# Fitting an antibody Fv to bacterial Sel1

The site on the bacterial protein Sel1 poses a mixed chemical problem. Prolines, alanines and an isoleucine offer nonpolar surface, while charged side chains, an asparagine and exposed backbone need polar partners to replace the water they lose on binding.

Target sequence: MRVRNQSLLKEEHTMRTRKPIGTTARTGEICPDSGVWQPIGYSTTAPIAEGNRMPPYDGKAVTWKLIQYA

Starting antibody Fv: VH: QVQLKESGPGLVAPSQSLSITCTVSGFSLTSYNVNWVRQPPGKGLEWLGMIFTRGRTTYNSALKSRLSISKDNSKSQVFLKMNSLHTDDTARYYCARELDNAFDYWGQGTTLTVSS VL: DIQMTQSPASLSASVGETVTITCRASGNIIGLLAWYQQKQGKSPQLLVYYASSLADGVPSRFSGSGSGTQYSLKINSLQPEDFGSYYCQHGYSFSTTFGGGTKLEIK

Predicted complex (target, then binder):
């Protein structure tokens, strides 16, 4: 069947495509891929699952970098 | 209207297996992780495991050998299976949606009693 | 695995009082902590996420605070509907844990 709805297309895309290591996301943005993330400028890391909003770091907005896949 | 609803057998004999279905509505299982939590009567909450949007699972390490979580995205259902039941597995079983590293919506729970 | 130590296990207080419940994590959870309220016979309800962010519809008399390994839930001016059980939960792994709970009872 040639027709795909957006839900099926999103699911297939998610299953087939991981964001590259080094991908960034700011506090408040949707986490694009499950993995271990690191705030830029810090040595701390956190495991964050796709679908969650990227958290603050100690109450402050930060940029997170994907360093390892989940 | 985000909703989750657990459905299970109610009463099961020791050594048998549990199967509980969580049916969700108002959100897609491809967009949110779902977690399973149980609560024995009069006791606290115990996390059991979760299923990621892409189908990977993680489990409470103490229970991992007996647990299996799966889902059917097209049916909006998440499944919990637990083998080799003991009377200590008597509890209310919940499924919950994950957002912001927390569980923002919970089902009403379904009670499992493990008794001969 | 990160363990959550919640205290006190039970607490008696009167309407109008201010109470504080605490959680200690066995390792740094960098503010990835949630608080839940559970009334007798009901499902848990999210109160706080990210240590200090109130969930939608939660009264402002609830507040969360803390960082690192130490976190608190404060309830100002207790109301009759605030009595019940409270749980913390860390979100700092794909394998999460709840605190042991605090039963808040009317004095």
């Amino acid at each position: 069947m040639r027709v795909r709805n957006q839900s099926l297309l999103k699911e297939e895309h998610t299953m087939r495509t991981r964001k590259p290591i080094g991908t960034t996301a700011r506090t408040g943005e949707i986490c694009p891929d499950s993995g271990v993330w690191q705030p830029i400028g810090y040595s701390t890391t956190a495991p964050i699952a796709e679908g969650n909003r990227m958290p603050p770091y100690d109450g402050k907005a930060v940029t997170w970098k994907l360093i390892q896949y989940a | 209207q985000v909703q989750l609803k657990e459905s299970g057998p109610g009463l099961v004999a020791p050594s048998q297996s549990l199967s509980i279905t969580c049916t969700v509505s108002g959100f897609s299982l491809t967009s949110y992780n779902v977690n399973w939590v149980r609560q024995p009567p009069g006791k606290g909450l115990e996390w059991l495991g979760m299923i990621f949007t892409r189908g990977r699972t993680t489990y409470n390490s103490a229970l991992k050998s007996r647990l299996s979580i799966s889902k059917d995205n097209s049916k909006s259902q998440v499944f919990l299976k637990m083998n080799s039941l003991h009377t200590d597995d008597t509890a209310r079983y919940y499924c919950a949606r994950e957002l912001d590293n927390a569980f923002d919506y919970w089902g009403q729970g379904t009670t499992l009693t493990v008794s001969s | 695995d990160i363990q959550m130590t919640q205290s006190p296990a039970s607490l008696s207080a009167s309407v109008g009082e201010t109470v504080t419940i605490t959680c200690r994590a066995s390792g740094n959870i960098i503010g990835l902590l949630a608080w839940y309220q559970q009334k007798q016979g009901k499902s848990p309800q999210l109160l706080v996420y990210y240590a200090s962010s109130l969930a939608d519809g939660v009264p402002s008399r609830f507040s969360g605070s803390g960082s690192g390994t130490q976190y608190s839930l404060k309830i100002n001016s207790l109301q009759p509907e605030d009595f019940g059980s409270y749980y913390c939960q860390h979100g700092y792994s794909f394998s999460t844990t709840f605190g042991g709970g605090t039963k808040l009872e009317i004095k």

Numbering is sequential along each chain, rather than by an antibody scheme, and binder residues are labelled heavy or light. Each candidate was compared with the baseline, the best design up to that point. All structures, gains, losses and ties described here were computed, not measured.

## 1. Light p.Phe94Ile

Light Phe94, in CDR-L3, lay against target Gly35, Pro47, Ile48, Ala49 and Ala70. With isoleucine there, the candidate came out far behind in the prediction and was dropped. The model could not place the new residue reliably, but a smaller, branched side chain plausibly could not cover what the flat ring had.

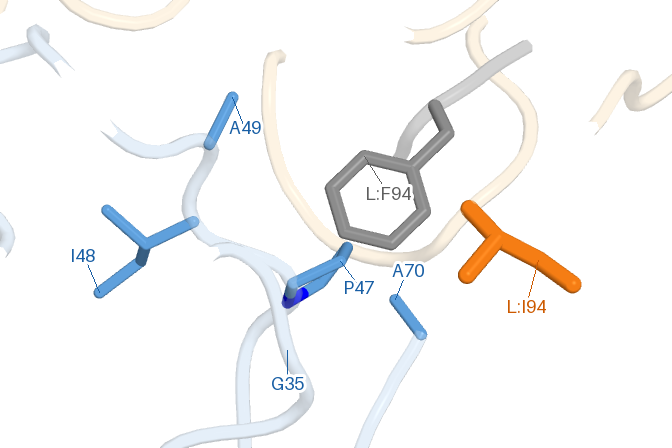
Light p.Phe94Ile, with the old side chain gray, the new one orange, and target Gly35, Pro47, Ile48, Ala49 and Ala70 blue. In every panel, a dashed line is a polar contact in that particular model; some don't hold up in repeat predictions, and the text doesn't count them.

## 2. Light p.Ile30Met

In CDR-L1, light Ile30 rested on target Tyr57. Methionine was predicted to weaken binding, so isoleucine stayed. The longer side chain kept that contact and also reached target Thr44, but ordering something so flexible may have cost more than the extra contact returned.

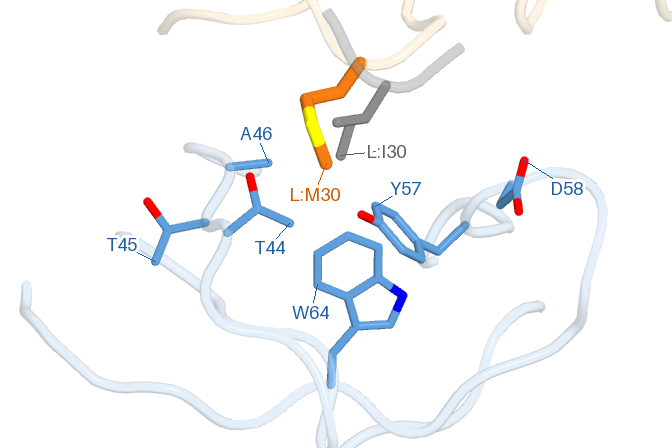
Light p.Ile30Met beside target Thr44, Tyr57, Asp58 and Trp64.

## 3. Heavy p.Glu98Thr

Heavy Glu98, in CDR-H3, hydrogen-bonded to target Asn52 and pressed against it. The threonine candidate was inferior by the score and was set aside. Threonine only grazed that asparagine, probably being too short. Heavy Asp100 also lost its backbone hydrogen bond to target Asn52 and its packing against target Arg53.

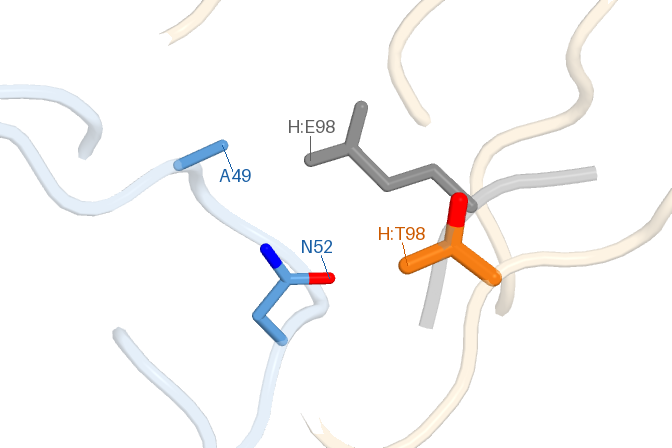
Heavy p.Glu98Thr with target Ala49 and Asn52.

## 4. Light p.Tyr50Pro

Light Tyr50, in CDR-L2, covered target Pro55 and Pro56 and hydrogen-bonded to the backbone of target Arg53. Proline was expected to reduce affinity and was not kept. Its modelled position was too uncertain to read contacts from, though losing the aromatic ring or constraining the backbone could have been responsible.

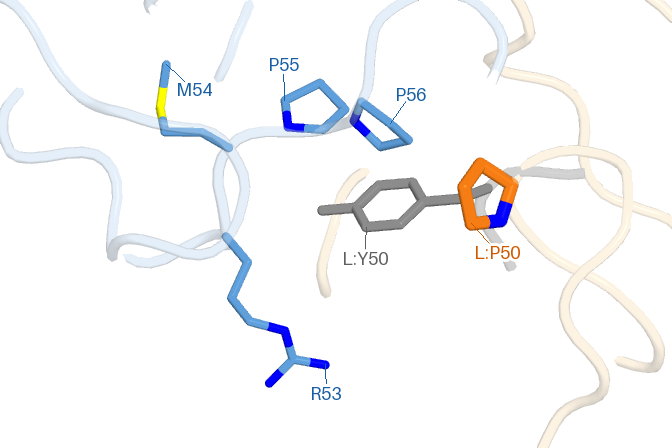
Light p.Tyr50Pro near target Arg53, Met54, Pro55 and Pro56.

## 5. Heavy p.Asn101Gln

Heavy Asn101, in CDR-H3, used its backbone to hydrogen-bond to target Asn52. Glutamine came out ahead in the prediction and entered the baseline. It preserved the bond and added packing against the same asparagine, suggesting that one more methylene brought the side chain within reach.

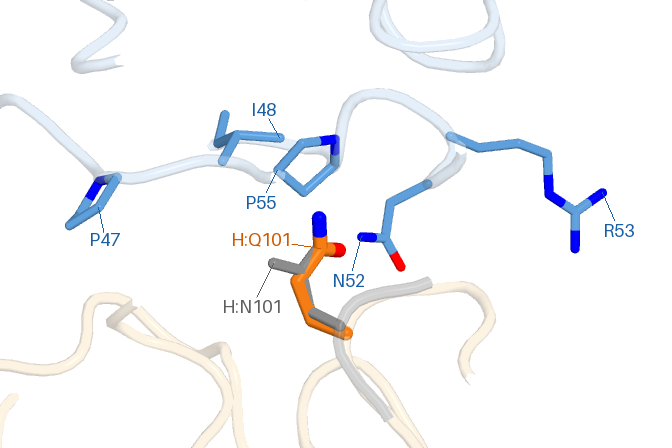
Heavy p.Asn101Gln among target Pro47, Ile48, Asn52, Arg53 and Pro55.

## 6. Heavy p.Arg56Lys

Heavy Arg56, in CDR-H2, only brushed target Ala70. Lysine left predicted binding about the same, and the baseline stood. Its contact was equally marginal, although heavy Gln101 gained packing against target Ile48. Exchanging one positive side chain for another at the rim probably mattered little.

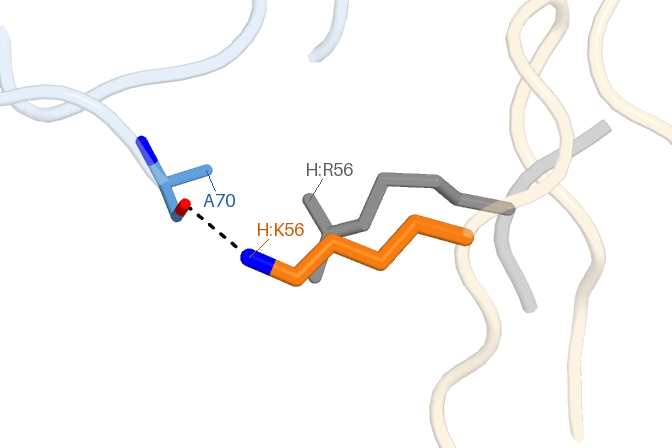
Heavy p.Arg56Lys next to target Ala70.

## 7. Light p.Phe94Tyr

In this baseline, light Phe94 touched target Ser34, Gly35, Pro47, Ile48, Ala49 and Ala70. The tyrosine candidate was less likely to bind, by the model, and was discarded. Tyrosine hydrogen-bonded to the backbone of target Gly35 but no longer packed against that residue or target Ser34. The bond may not have repaid the cost of stripping water from the hydroxyl.

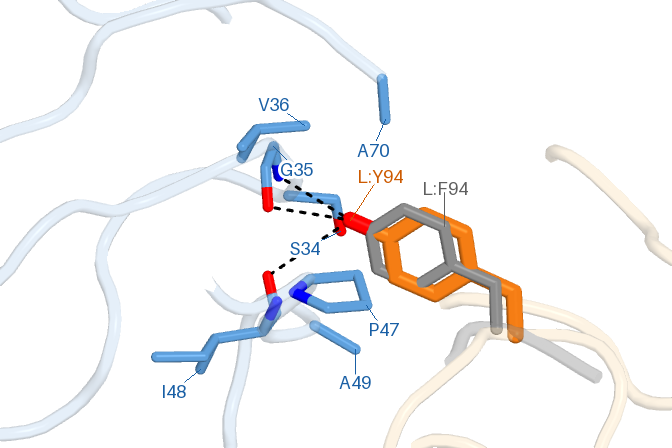
Light p.Phe94Tyr with target Ser34, Gly35, Pro47, Ile48, Ala49 and Ala70.

## 8. Light p.Tyr50Phe

This mutation removed the hydroxyl from light Tyr50, which bonded to the backbone of target Arg53 and lay over target Pro55 and Pro56. The candidate came out roughly level in the prediction, so tyrosine remained. Phenylalanine lost the bond but kept both proline contacts, suggesting that the ring mattered most. New hydrogen bonds from heavy Asp100 and Gln101 to the target backbone may also have compensated.

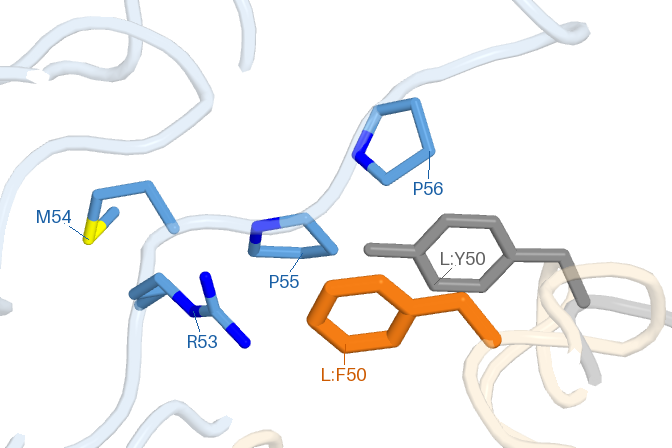
Light p.Tyr50Phe alongside target Arg53, Pro55 and Pro56.

## 9. Heavy p.Thr53Asn

Heavy Thr53, in CDR-H2, sat against target Glu50 and hydrogen-bonded to it through both backbone and side chain. Asparagine was predicted to weaken binding and was rejected. It kept the packing but neither bond, while heavy Arg54 traded its backbone bond to that glutamate for a salt bridge. Threonine's geometry apparently suited this network better.

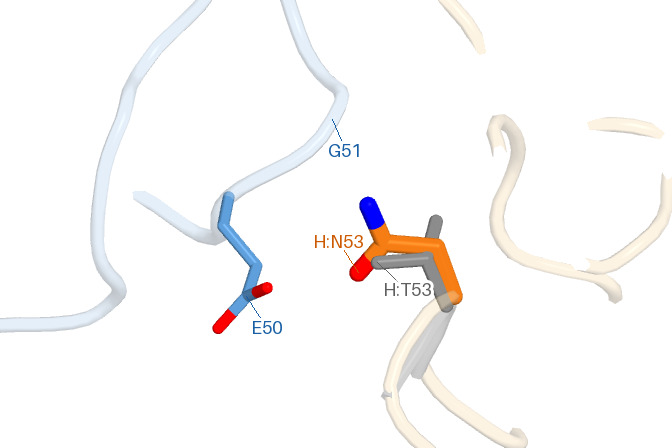
Heavy p.Thr53Asn beside target Glu50 and Gly51.

## 10. Light p.Phe94Trp

Tryptophan replaced light Phe94 on the patch around target Pro47, Ile48 and Ala49. The candidate came out behind in the prediction, leaving phenylalanine in place. Tryptophan touched all the same residues, so the contacts did not explain the result. Its bulk may have strained the fit.

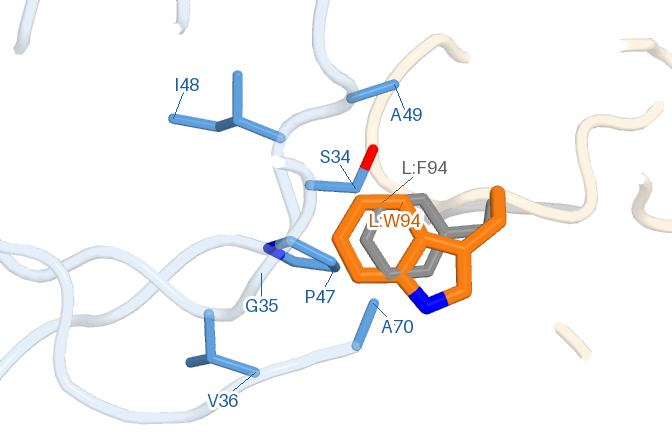
Light p.Phe94Trp among target Ser34, Gly35, Pro47, Ile48, Ala49 and Ala70.

## 11. Heavy p.Leu99Ala

Heavy Leu99, in CDR-H3, made only glancing contact with target Gly51, Asn52 and Arg53. Alanine was about equivalent by the score and was not adopted. It skimmed target Asn52 alone, which suggested that leucine's bulk contributed little to the interface.

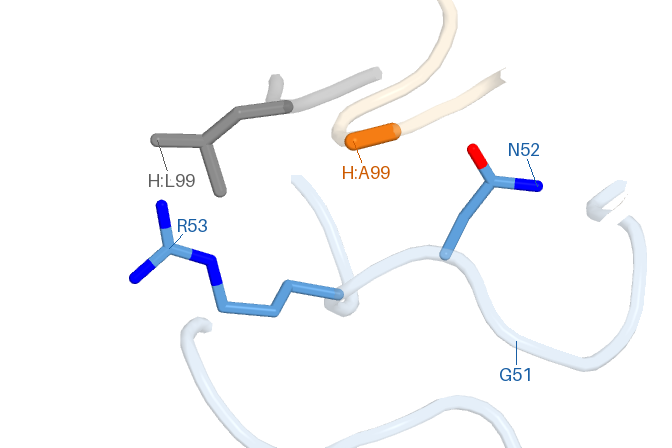
Heavy p.Leu99Ala near target Gly51, Asn52 and Arg53.

## 12. Heavy p.Glu98Thr

This mutation recurred with heavy Gln101 now present, and with heavy Glu98 still bonded to and packed against target Asn52. It was again expected to reduce affinity, and glutamate stayed. Threonine scarcely reached the asparagine, and heavy Thr53 and light Tyr50 lost hydrogen bonding to the target. Gains elsewhere, including light Ile30 contacts with target Asp58 and Trp64, apparently did not compensate.

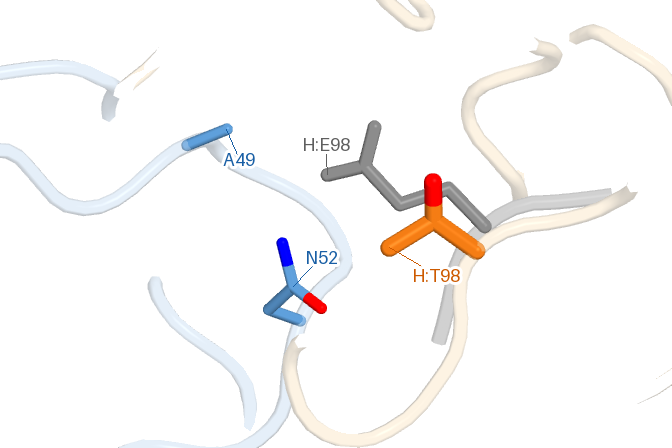
Heavy p.Glu98Thr beside target Ala49 and Asn52.

## 13. Heavy p.Phe52Arg

Heavy Phe52, in CDR-H2, leaned on target Ser34 and Glu50. Arginine was predicted to strengthen binding and was carried forward with heavy Gln101. It retained both contacts and added a hydrogen bond to the serine, although heavy Thr53 and Arg54 lost some contact with the glutamate. A long, positive hydrogen-bond donor probably suited this polar, acidic patch better than a nonpolar ring.

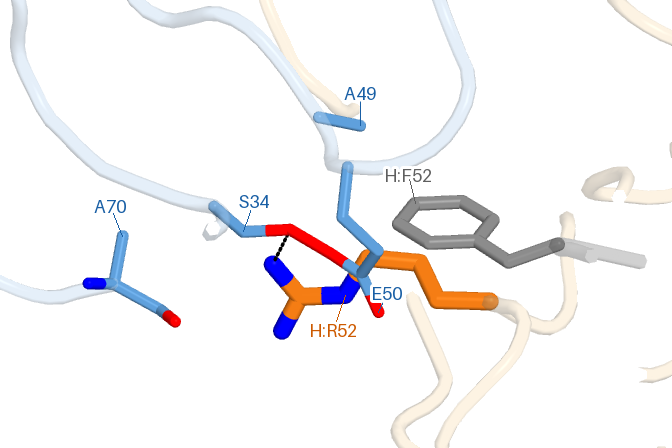
Heavy p.Phe52Arg with target Ser34, Ala49, Glu50 and Ala70.

## 14. Heavy p.Gln101Glu

Heavy Gln101 met target Asn52 through packing and a backbone hydrogen bond. Glutamate, similar in shape but charged, was superior by the score and joined heavy Arg52 in the baseline. It kept both interactions and also reached target Pro55.

Light S93's position in CDR-L3 became involved too: this serine gained hydrogen bonds to the backbone of target Pro47 and Ala49, while heavy Arg54 and light Tyr92 lost bonds to target Glu50 and Thr45, respectively. The predicted benefit may have come from this wider adjustment, since the glutamate formed no salt bridge with the target.

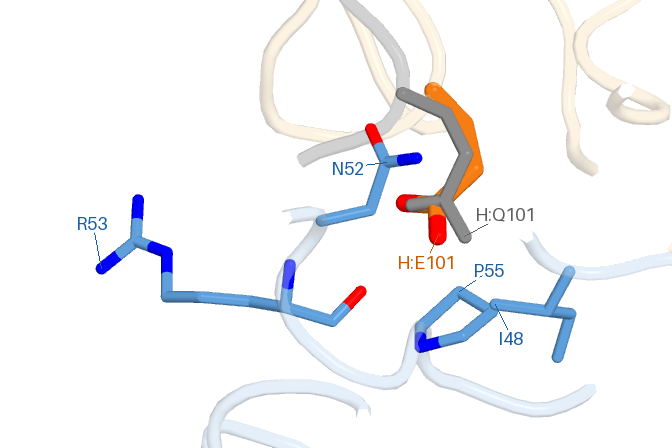
Heavy p.Gln101Glu among target Ile48, Asn52, Arg53 and Pro55.

## 15. Heavy p.Glu101Asp

Heavy Glu101 lay against target Asn52 and Pro55. Aspartate, one methylene shorter, was expected to reduce affinity greatly and was not kept. Only its backbone bond to target Asn52 survived, and light Ser93 lost its new contacts, though heavy Arg54 and light Tyr92 regained their bonds. As with asparagine versus glutamine, the shorter residue fared worse, suggesting that charge could not substitute for reach.

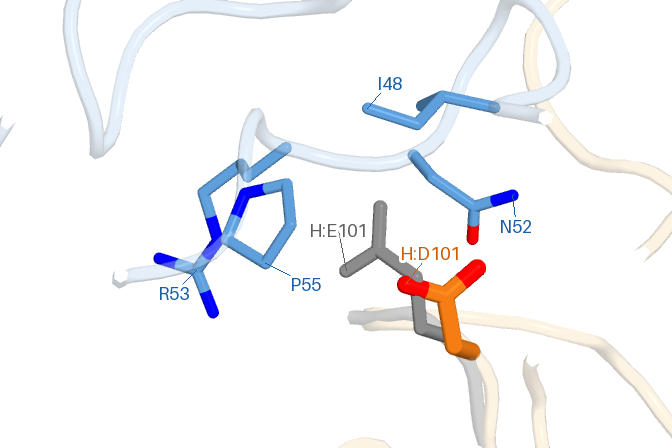
Heavy p.Glu101Asp with target Ile48, Asn52, Arg53 and Pro55.

## The final design

Candidate 14 was the best overall and came out far ahead of the start in the prediction, with a confidently modelled interface. It carried heavy p.Phe52Arg and heavy p.Asn101Glu, the latter reached through glutamine.

Final sequence: VH: QVQLKESGPGLVAPSQSLSITCTVSGFSLTSYNVNWVRQPPGKGLEWLGMIRTRGRTTYNSALKSRLSISKDNSKSQVFLKMNSLHTDDTARYYCARELDEAFDYWGQGTTLTVSS VL: DIQMTQSPASLSASVGETVTITCRASGNIIGLLAWYQQKQGKSPQLLVYYASSLADGVPSRFSGSGSGTQYSLKINSLQPEDFGSYYCQHGYSFSTTFGGGTKLEIK

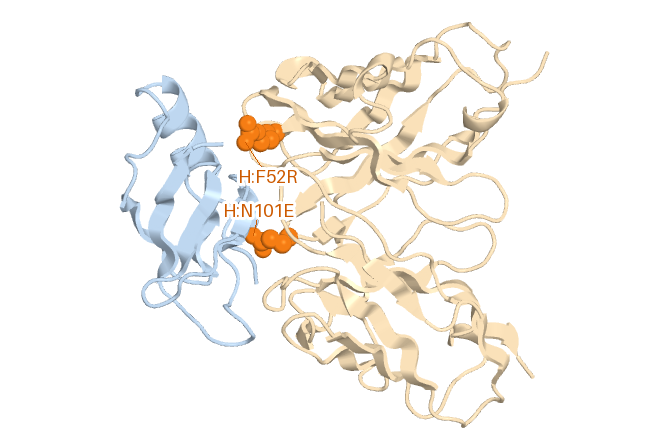
The whole final complex, with the target pale blue, the binder pale orange and the side chains that differ from the start as orange spheres.

## What Sel1 wants from a binder

On the light chain, the predictions favored rings over the target's nonpolar patches: phenylalanine specifically at 94, and tyrosine or phenylalanine at 50. Isoleucine was preferred to methionine at light 30.

On the heavy chain, they favored polar side chains of suitable reach: arginine at 52 for target Ser34, threonine at 53 for target Glu50, and glutamates at 98 and 101 around target Asn52. Heavy Arg54 and Asp100 formed modelled salt bridges with target Asp33 and Arg53 but were never varied, while heavy 56 and 99 tolerated the mutations tried.

The predictions argued against shortening heavy 98 or 101, putting asparagine at heavy 53 or proline at light 50, and removing or enlarging the ring at light 94, even when doing so added a hydrogen bond.